Interviewer: What surface does this nanobody cover on its target, a DUF7669 domain-containing protein from an unclassified Deinococcus?

The target sequence is MTYRDEILDVVRDLVRDRPTRQFTLAEVIVEMQERGSACKIPTINTYVSSMMCVNAPRHRRKQYADFERVGPGQYRLL

The starting nanobody is EVQLVESGGGLVQPGRSLTLSCAASGFTFSNFMMTWYRQAPGKQRELVAFIFRGATIYADSVKGRFTISRDNAKNSIYLQMNSLRPEDTALYYCAALGKSAPGSGGRILYWGQGTQVTVSS

Predicted starting complex, target first:
Amino acid sequence: MTYRDEILDVVRDLVRDRPTRQFTLAEVIVEMQERGSACKIPTINTYVSSMMCVNAPRHRRKQYADFERVGPGQYRLL
Amino acid sequence: EVQLVESGGGLVQPGRSLTLSCAASGFTFSNFMMTWYRQAPGKQRELVAFIFRGATIYADSVKGRFTISRDNAKNSIYLQMNSLRPEDTALYYCAALGKSAPGSGGRILYWGQGTQVTVSS
């Protein structure tokens, strides 16, 4: 299981009952740490805020179309 | 009873510095992610910085100017704000995010009442 897969599992659980499908980076970090993930906090930040985020700032690396940033530290599952 | 009490806000000129403090009580402080948020009039509340288990993360707009720190012995977090700009004017909130119990699906989020920072010439 990749770190992206772990993050997606967490996000799906977080937004399960949320009509807006929104979540925060803080919520993902707390949940992954409580689950005993080997993914370090700075790595979680890079994945959520950049690699998995379609509208991350232009200078950041993007690879996946998992999330949309809706504000500082705030995201939506696509 | 859980309390988060912010202090250190004020009126300062652009380019100056302030240090905000947040004192916490009523919960196991070391188990919680501690966060500074801010809200300017007419805007959404936005993340400024958080600190959890030795890691710190900052909003892009404050990187290099603001520093979050944590003193578990004093149940406190701090925000050192340097090179302040008018755009930093906001009500600054301390928040604590954690799990309601180990292995629980439930999350607990506590908020302070905020401390006003105004940057104006």
């Amino acid at each position: 299981m990749t770190y992206r897969d772990e993050i997606l599992d967490v996000v799906r659980d977080l937004v399960r009952d949320r009509p807006t499908r929104q979540f925060t980076l803080a919520e993902v970090i707390v949940e992954m740490q409580e689950r005993g993930s080997a993914c370090k906090i700075p790595t979680i930040n890079t994945y959520v805020s950049s690699m998995m985020c379609v509208n991350a700032p232009r200078h950041r690396r993007k690879q996946y179309a998992d999330f949309e940033r809706v504000g500082p530290g705030q995201y939506r599952l696509l | 009873e859980v309390q988060l009490v912010e202090s250190g806000g004020g009126l300062v000129q652009p380019g100056r510095s302030l240090t905000l403090s947040c004192a916490a009580s009523g919960f196991t402080f070391s188990n919680f992610m501690m966060t500074w948020y801010r809200q300017a009039p007419g805007k959404q509340r936005e993340l400024v910085a958080f600190i959890f288990r030795g890691a710190t993360i900052y909003a892009d707009s404050v990187k290099g100017r603001f520093t979050i720190s944590r003193d578990n012995a004093k149940n406190s977090i701090y925000l050192q704000m340097n090179s302040l700009r008018p755009e930093d004017t906001a009500l600054y909130y301390c928040a604590a995010l954690g799990k309601s119990a180990p292995g629980s699906g439930g999350r607990i989020l506590y908020w302070g009442q905020g401390t006003q920072v105004t940057v104006s010439s």

Designer: Mostly a helical face, where a hydrophobic patch around target A26, I29 and V30 adjoins the acidic E27, E31 and E34. The binder's CDR loops cover that face, and its framework reaches nearby target loops. Numbering is sequential along each chain, not an antibody scheme. All structures and binding effects here are predicted, not measured.

Interviewer: How does G98F/K99R in CDR3 fare?

Designer: Binder G98 grazes target V30, while K99 lies against V30 and E34 and forms a salt bridge with E31. The variant ranks far lower than the start, with no reliable binding pose. A ring may not fit in glycine's place, but either substitution could be responsible.

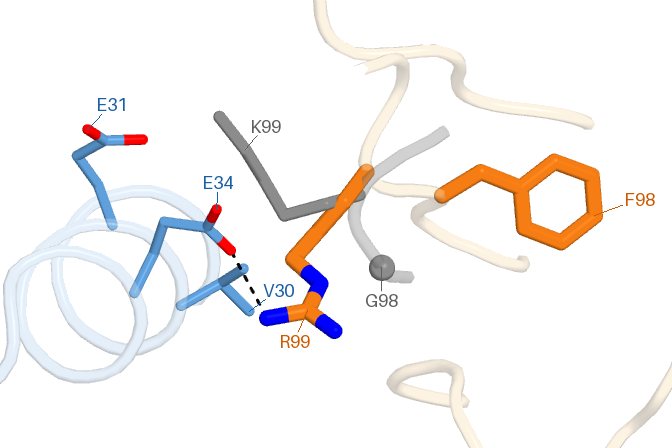
G98F/K99R beside target V30, E31 and E34, with old side chains gray, new ones orange and target residues blue. The close-ups each come from a single predicted structure, whose polar contacts are dashed; some don't hold up in repeat predictions, and the text doesn't count them.

Interviewer: What about F50V in CDR2?

Designer: Binder F50 rests on target L25, A26 and I29. Valine is expected to hurt, and the complex can no longer be placed with confidence. It is probably too small to cover this hydrophobic patch.

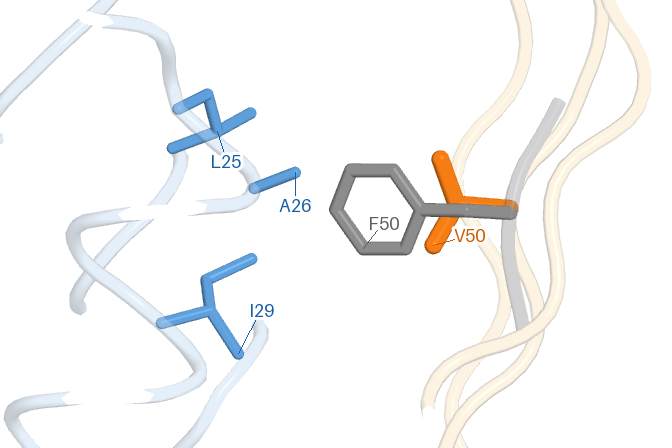
F50V with target L25, A26 and I29.

Interviewer: And R53T/L97F?

Designer: Binder R53 hydrogen-bonds to target Q33, and L97 in CDR3 touches A26, E27 and V30. The ranking is about the same. Threonine gives up the hydrogen bond, which seems dispensable here, and phenylalanine keeps leucine's partners. Neither is kept.

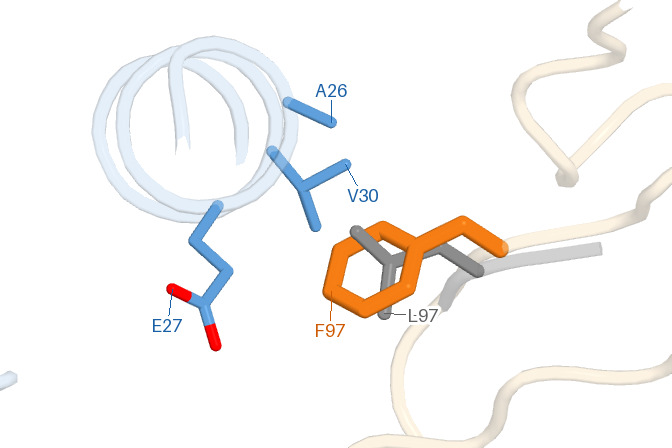
L97F with target A26, E27 and V30.

Interviewer: What happens with F50I/I57Q?

Designer: Both sit in CDR2, with F50 on its hydrophobic patch and I57 against target N45. Predicted affinity decreases sharply. No dependable pose emerges, so the loss of nonpolar surface is only a possible cause, and neither substitution can be singled out.

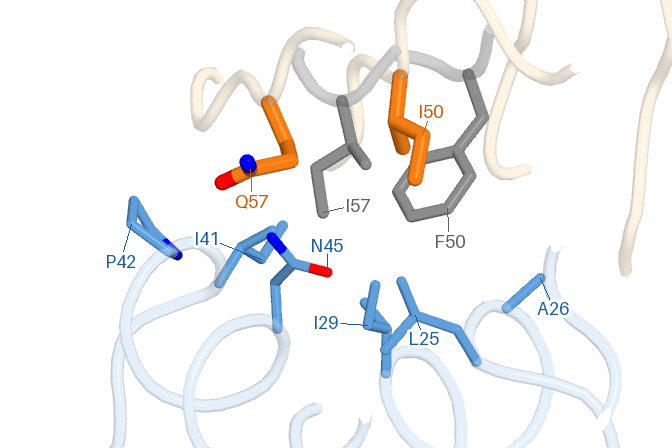
F50I/I57Q with target L25, A26, I29, I41, P42 and N45.

Interviewer: How about M33L in CDR1?

Designer: Binder M33 sits over target A26, I29 and V30. This variant ranks far higher and becomes the parent sequence, the basis for further substitutions and comparisons. Leucine keeps those partners, while binder F52 gains target I29 and binder L47 gains target P72. A branched, less flexible side chain probably seats better on the patch.

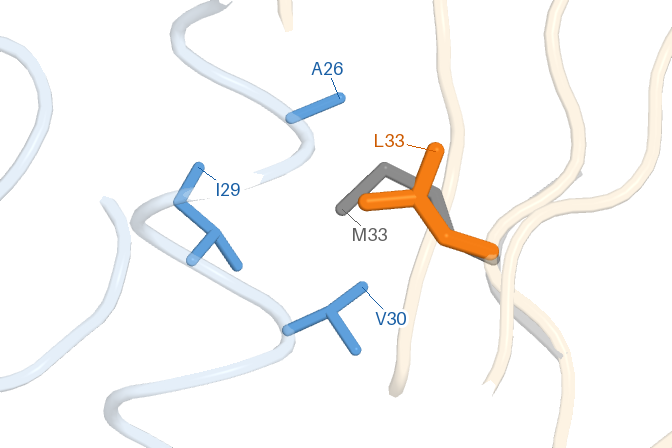
M33L with target A26, I29 and V30.

Interviewer: What does F52Y/R107Y do?

Designer: Binder F52 covers target I29, V30 and Q33. In CDR3, R107 touches target L14 and lies near the likewise positive R18. Predicted affinity is essentially unchanged, so the parent sequence stays. Y52 adds target I41, and Y107 adds E27, V30 and a hydrogen bond to E31. Losses elsewhere, including binder R53's hydrogen bond, may offset these gains.

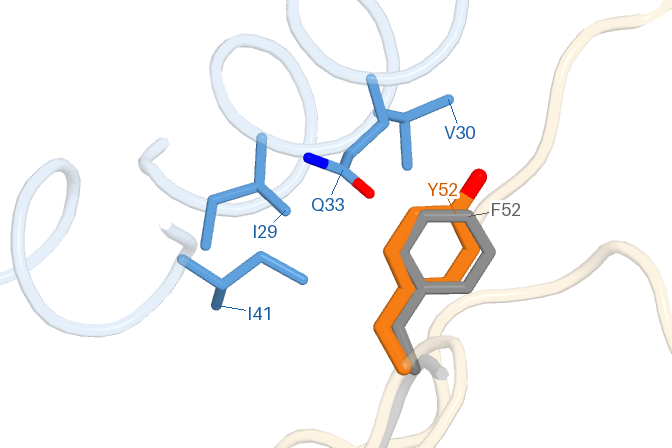
F52Y with target I29, V30, Q33 and I41.

Interviewer: And G105L/L109E?

Designer: Neither CDR3 residue touches the target consistently. The variant ranks worse. L105 reaches target D13 and E109 stays clear, while binder R107 trades target L14 for E27 and binder F50 loses A26. These mixed changes offer no clear explanation.

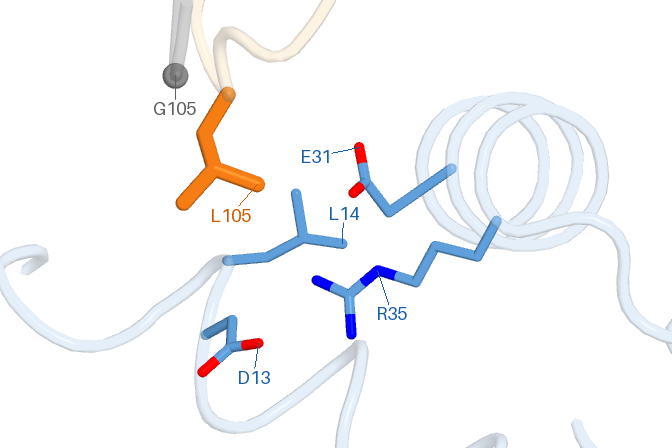
G105L with target D13, L14, E31 and R35, the old binder overlaid on the new pose.

Interviewer: What about G105L/R107F?

Designer: Binder G105 has no steady partner, and R107 sits on target L14 near R18. The variant is predicted to bind more tightly and becomes the parent sequence. L105 meets target D13, and F107 spreads across L14, E27 and V30. The ring plausibly adds packing while removing repulsion from R18, though the gain belongs to the pair.

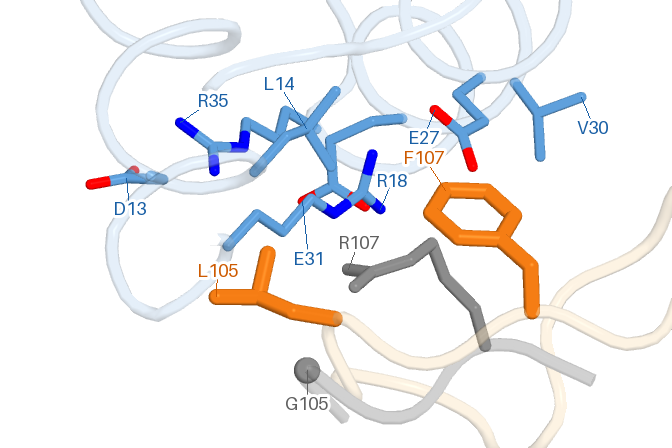
G105L/R107F with target D13, L14, R18, E27 and V30.

Interviewer: How does R53P/L105I compare?

Designer: Binder R53 now only brushes target Q33, and L105 touches D13. The variant ranks far worse. I105 adds target L14 and E31, but P53 makes no lasting contact and neighbouring F52 loses target I29 and V30. Proline may distort CDR2, although its effect isn't isolated.

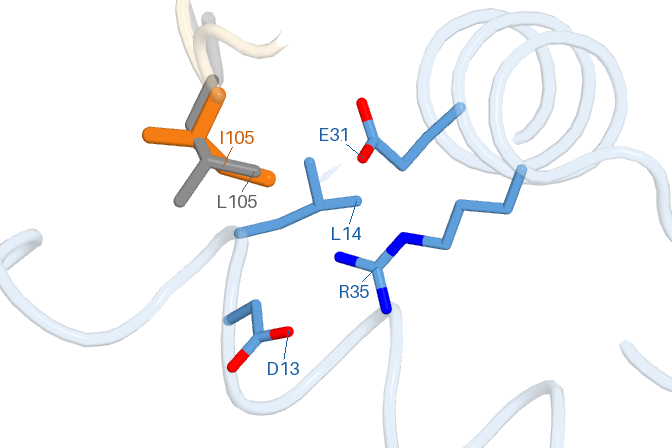
L105I with target D13, L14, E31 and R35.

Interviewer: And R53L/P102A?

Designer: Binder R53 and P102 just skim target Q33 and E34, respectively. The ranking holds level, and neither is carried forward. L53 settles against Q33 and A102 still skims E34, suggesting that both side chains are peripheral.

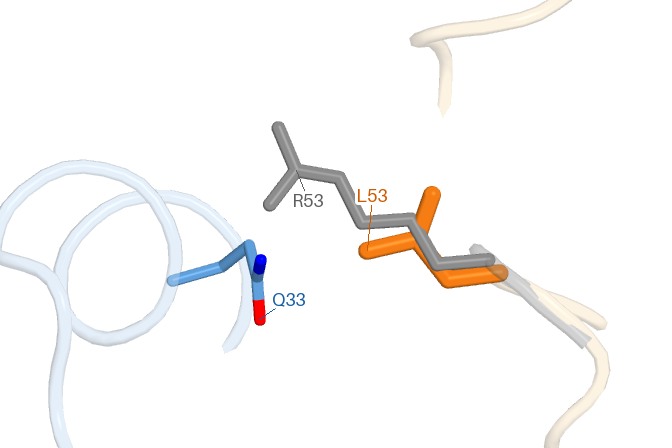
R53L with target Q33.

Interviewer: What comes of I57L/L97F?

Designer: Binder I57 contacts target P42 and N45, and L97 contacts A26 and E27. Predicted affinity decreases. F97 adds target V30, but L57 loses P42, binder L33 loses I29 and binder F50 loses L25. The new shapes may unsettle the surrounding packing.

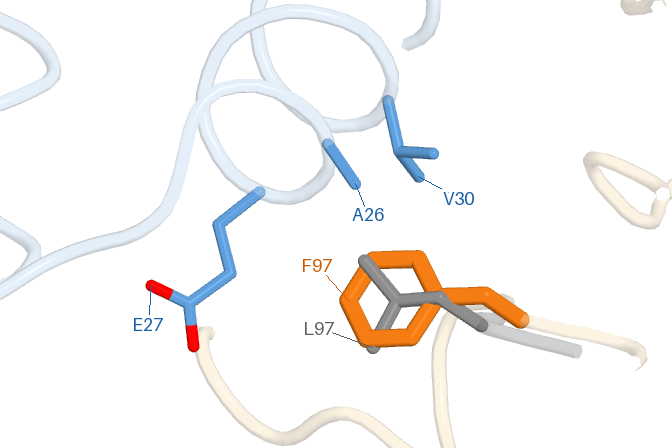
L97F with target A26, E27 and V30.

Interviewer: What about N31K/F52Y?

Designer: Binder N31 in CDR1 has no regular partner, while F52 spans target I29, V30, Q33 and I41. The variant ranks about equally and is set aside. K31 stays off the target and Y52 keeps the same partners, so either ring appears to suit position 52.

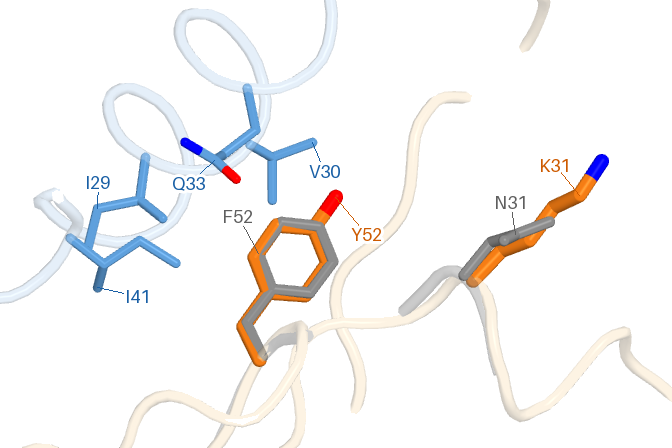
N31K/F52Y with target I29, V30, Q33 and I41.

Interviewer: And L109E alone?

Designer: Binder L109 makes no sustained target contact. Predicted affinity stays about the same, and the parent sequence is retained. Glutamate finds no partner either, which probably explains the tolerance. Since position 107 has changed, this doesn't settle why G105L/L109E ranks lower.

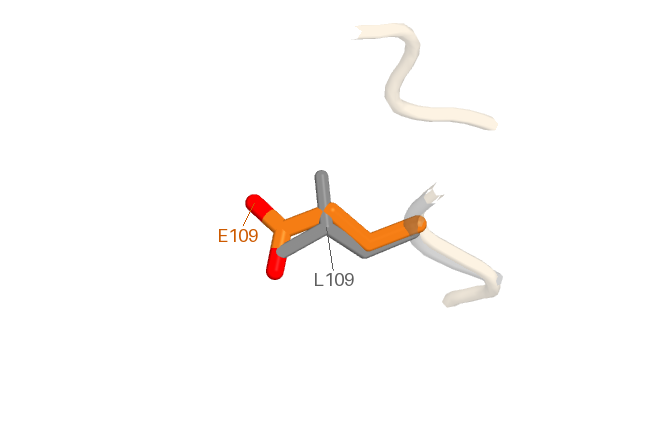
L109E, with no target residue close enough to draw.

Interviewer: How does I57L/K99R do?

Designer: Binder I57 touches target P42 and N45. K99 lies along target V30 and E34, forming salt bridges with E31 and E34. The variant is predicted to bind far more weakly. L57 keeps only N45, R99 keeps only the E31 bridge, and binder G103 loses its backbone hydrogen bond to E34. Arginine's broad tip may fit poorly despite its matching charge, though K99R never appears alone.

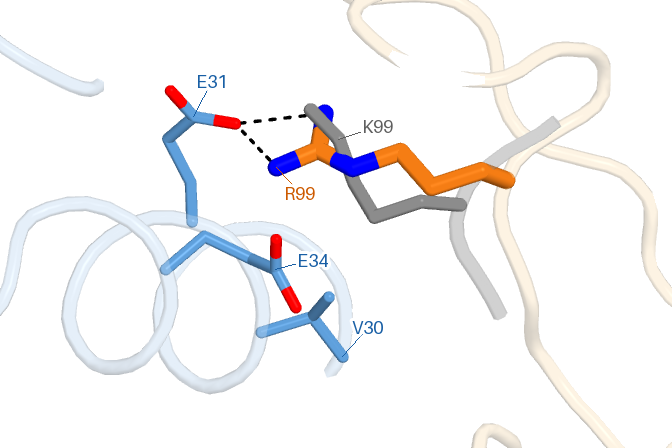
K99R with target V30, E31 and E34.

Interviewer: What about A55L/F107R?

Designer: Binder A55 in CDR2 touches target I41, and F107 covers L14, E27 and V30. This pair is expected to hurt a great deal. L55 still meets I41. R107 keeps L14 and forms a salt bridge with E27, but leaves V30 and brings positive charge back beside target R18. That looks like a poor trade, though leucine's bulk may contribute.

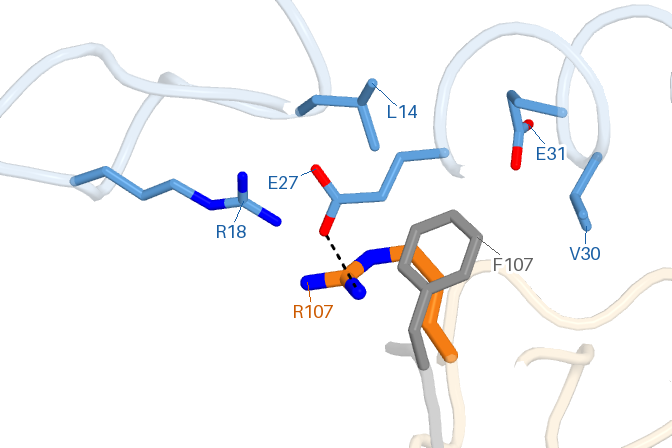
F107R with target L14, R18, E27, V30 and E31.

Interviewer: And G103R/L105V?

Designer: The backbone of binder G103 hydrogen-bonds to target E34, and L105 leans on D13. The variant ranks lower. R103 has no stable contact, and V105 only grazes target L14 and E31. The loop may need glycine's backbone freedom, leucine's reach, or both.

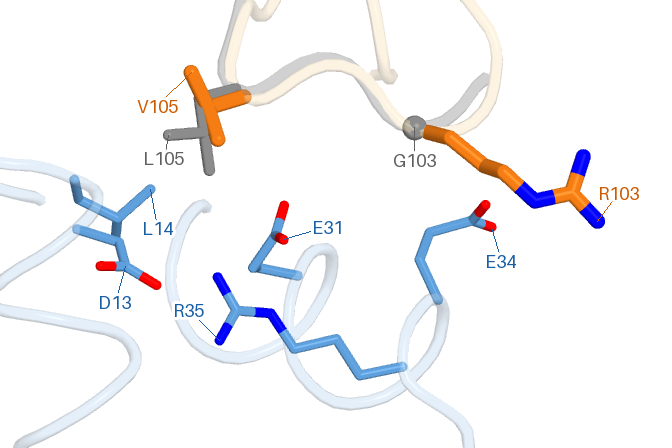
G103R/L105V with target D13, L14, E31, E34 and R35.

Interviewer: What happens with F50I/F52Y?

Designer: Binder F50 rests on target L25 and I29, and F52 on I29, V30, Q33 and I41. Predicted affinity increases, making this the parent sequence. I50 touches its partners only lightly, Y52 keeps all of its own, and binder I57 shifts from target P42 to I41. The contacts don't readily explain the gain. F52Y appears in neutral pairs and F50I in a much poorer one, so context probably matters.

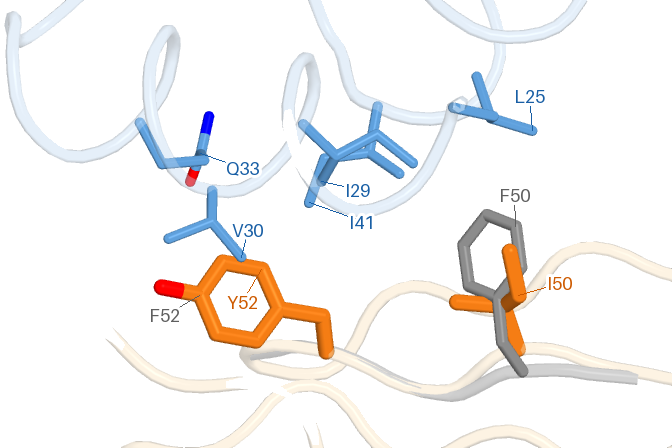
F50I/F52Y with target L25, I29, V30, Q33 and I41.

Interviewer: How about I57L/F107Y?

Designer: Binder I57 meets target I41 and N45, and F107 meets L14, E27 and V30. The variant ranks worse. L57 adds target P42, and Y107 adds hydrogen bonds to E31 and the E27 backbone, but binder G103 loses its bond to E34. The new bonds may not repay that loss. Every variant containing I57L also ranks lower, which casts suspicion on leucine there.

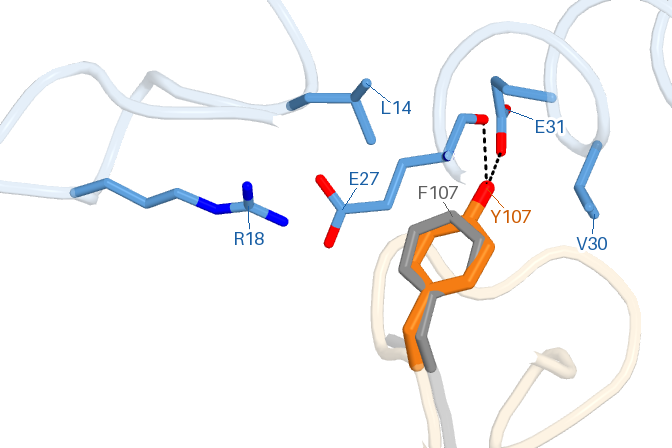
F107Y with target L14, R18, E27, V30 and E31.

Interviewer: And Y52E?

Designer: Binder Y52 lies across target I29, V30, Q33 and I41. The variant is predicted to bind more weakly. Glutamate retains only I41, probably because a charged side chain cannot replace a ring on this largely nonpolar surface.

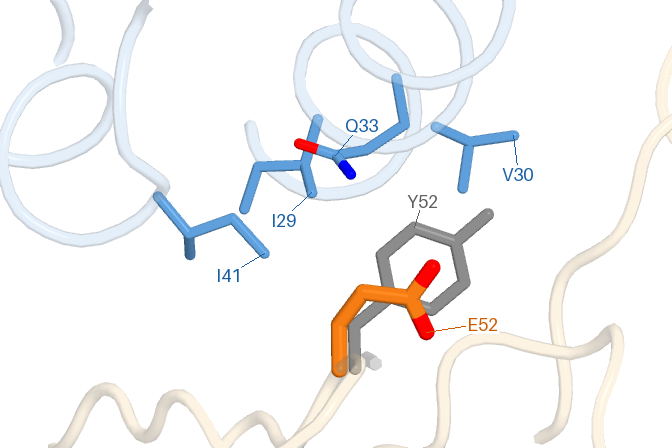
Y52E with target I29, V30, Q33 and I41.

Interviewer: Which design ranks highest overall?

Designer: The one carrying M33L/F50I/F52Y/G105L/R107F. It ranks far higher than the start, and its interface is predicted with confidence.

Its sequence is EVQLVESGGGLVQPGRSLTLSCAASGFTFSNFLMTWYRQAPGKQRELVAIIYRGATIYADSVKGRFTISRDNAKNSIYLQMNSLRPEDTALYYCAALGKSAPGSLGFILYWGQGTQVTVSS

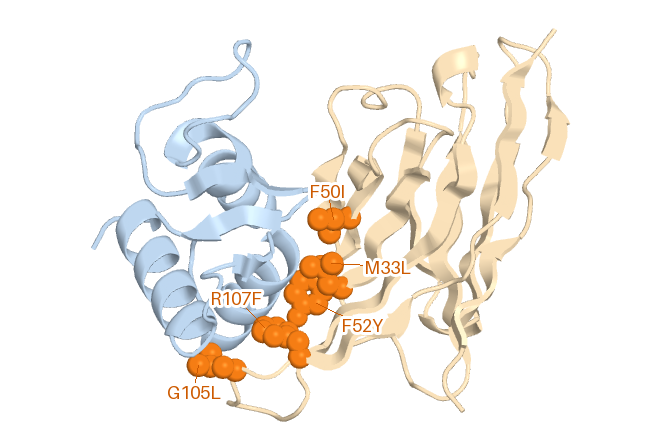
The whole final complex, with the target pale blue, the binder pale orange and side chains that differ from the start as orange spheres.

Interviewer: What does this target want from a binder?

Designer: The predictions favor well-fitted hydrophobic cover around target A26, I29 and V30. In the binder, that means leucine at 33, the only gain traced to a single substitution, an aromatic ring at 52, and leucine at 97. Isoleucine at 50 is favored alongside Y52, while A55 and I57 cover target I41. Phenylalanine at binder 107 spans target L14, E27 and V30, paired with leucine at 105 against D13.

At the acidic edge, they favor binder K99 bridging target E31 and E34, with binder G103 supplying a backbone hydrogen bond. In the framework, D60 pairs with target R60 and R45 rests on target P72.

They disfavor valine at binder 50 and glutamate at 52. With less certainty, because the evidence comes from pairs, they also argue against proline at 53, leucine or glutamine at 57, bulk at 98, and arginine at 99, 103 or 107. On this surface, a matching charge or an extra hydrogen bond seems to help little unless the side chain also fits.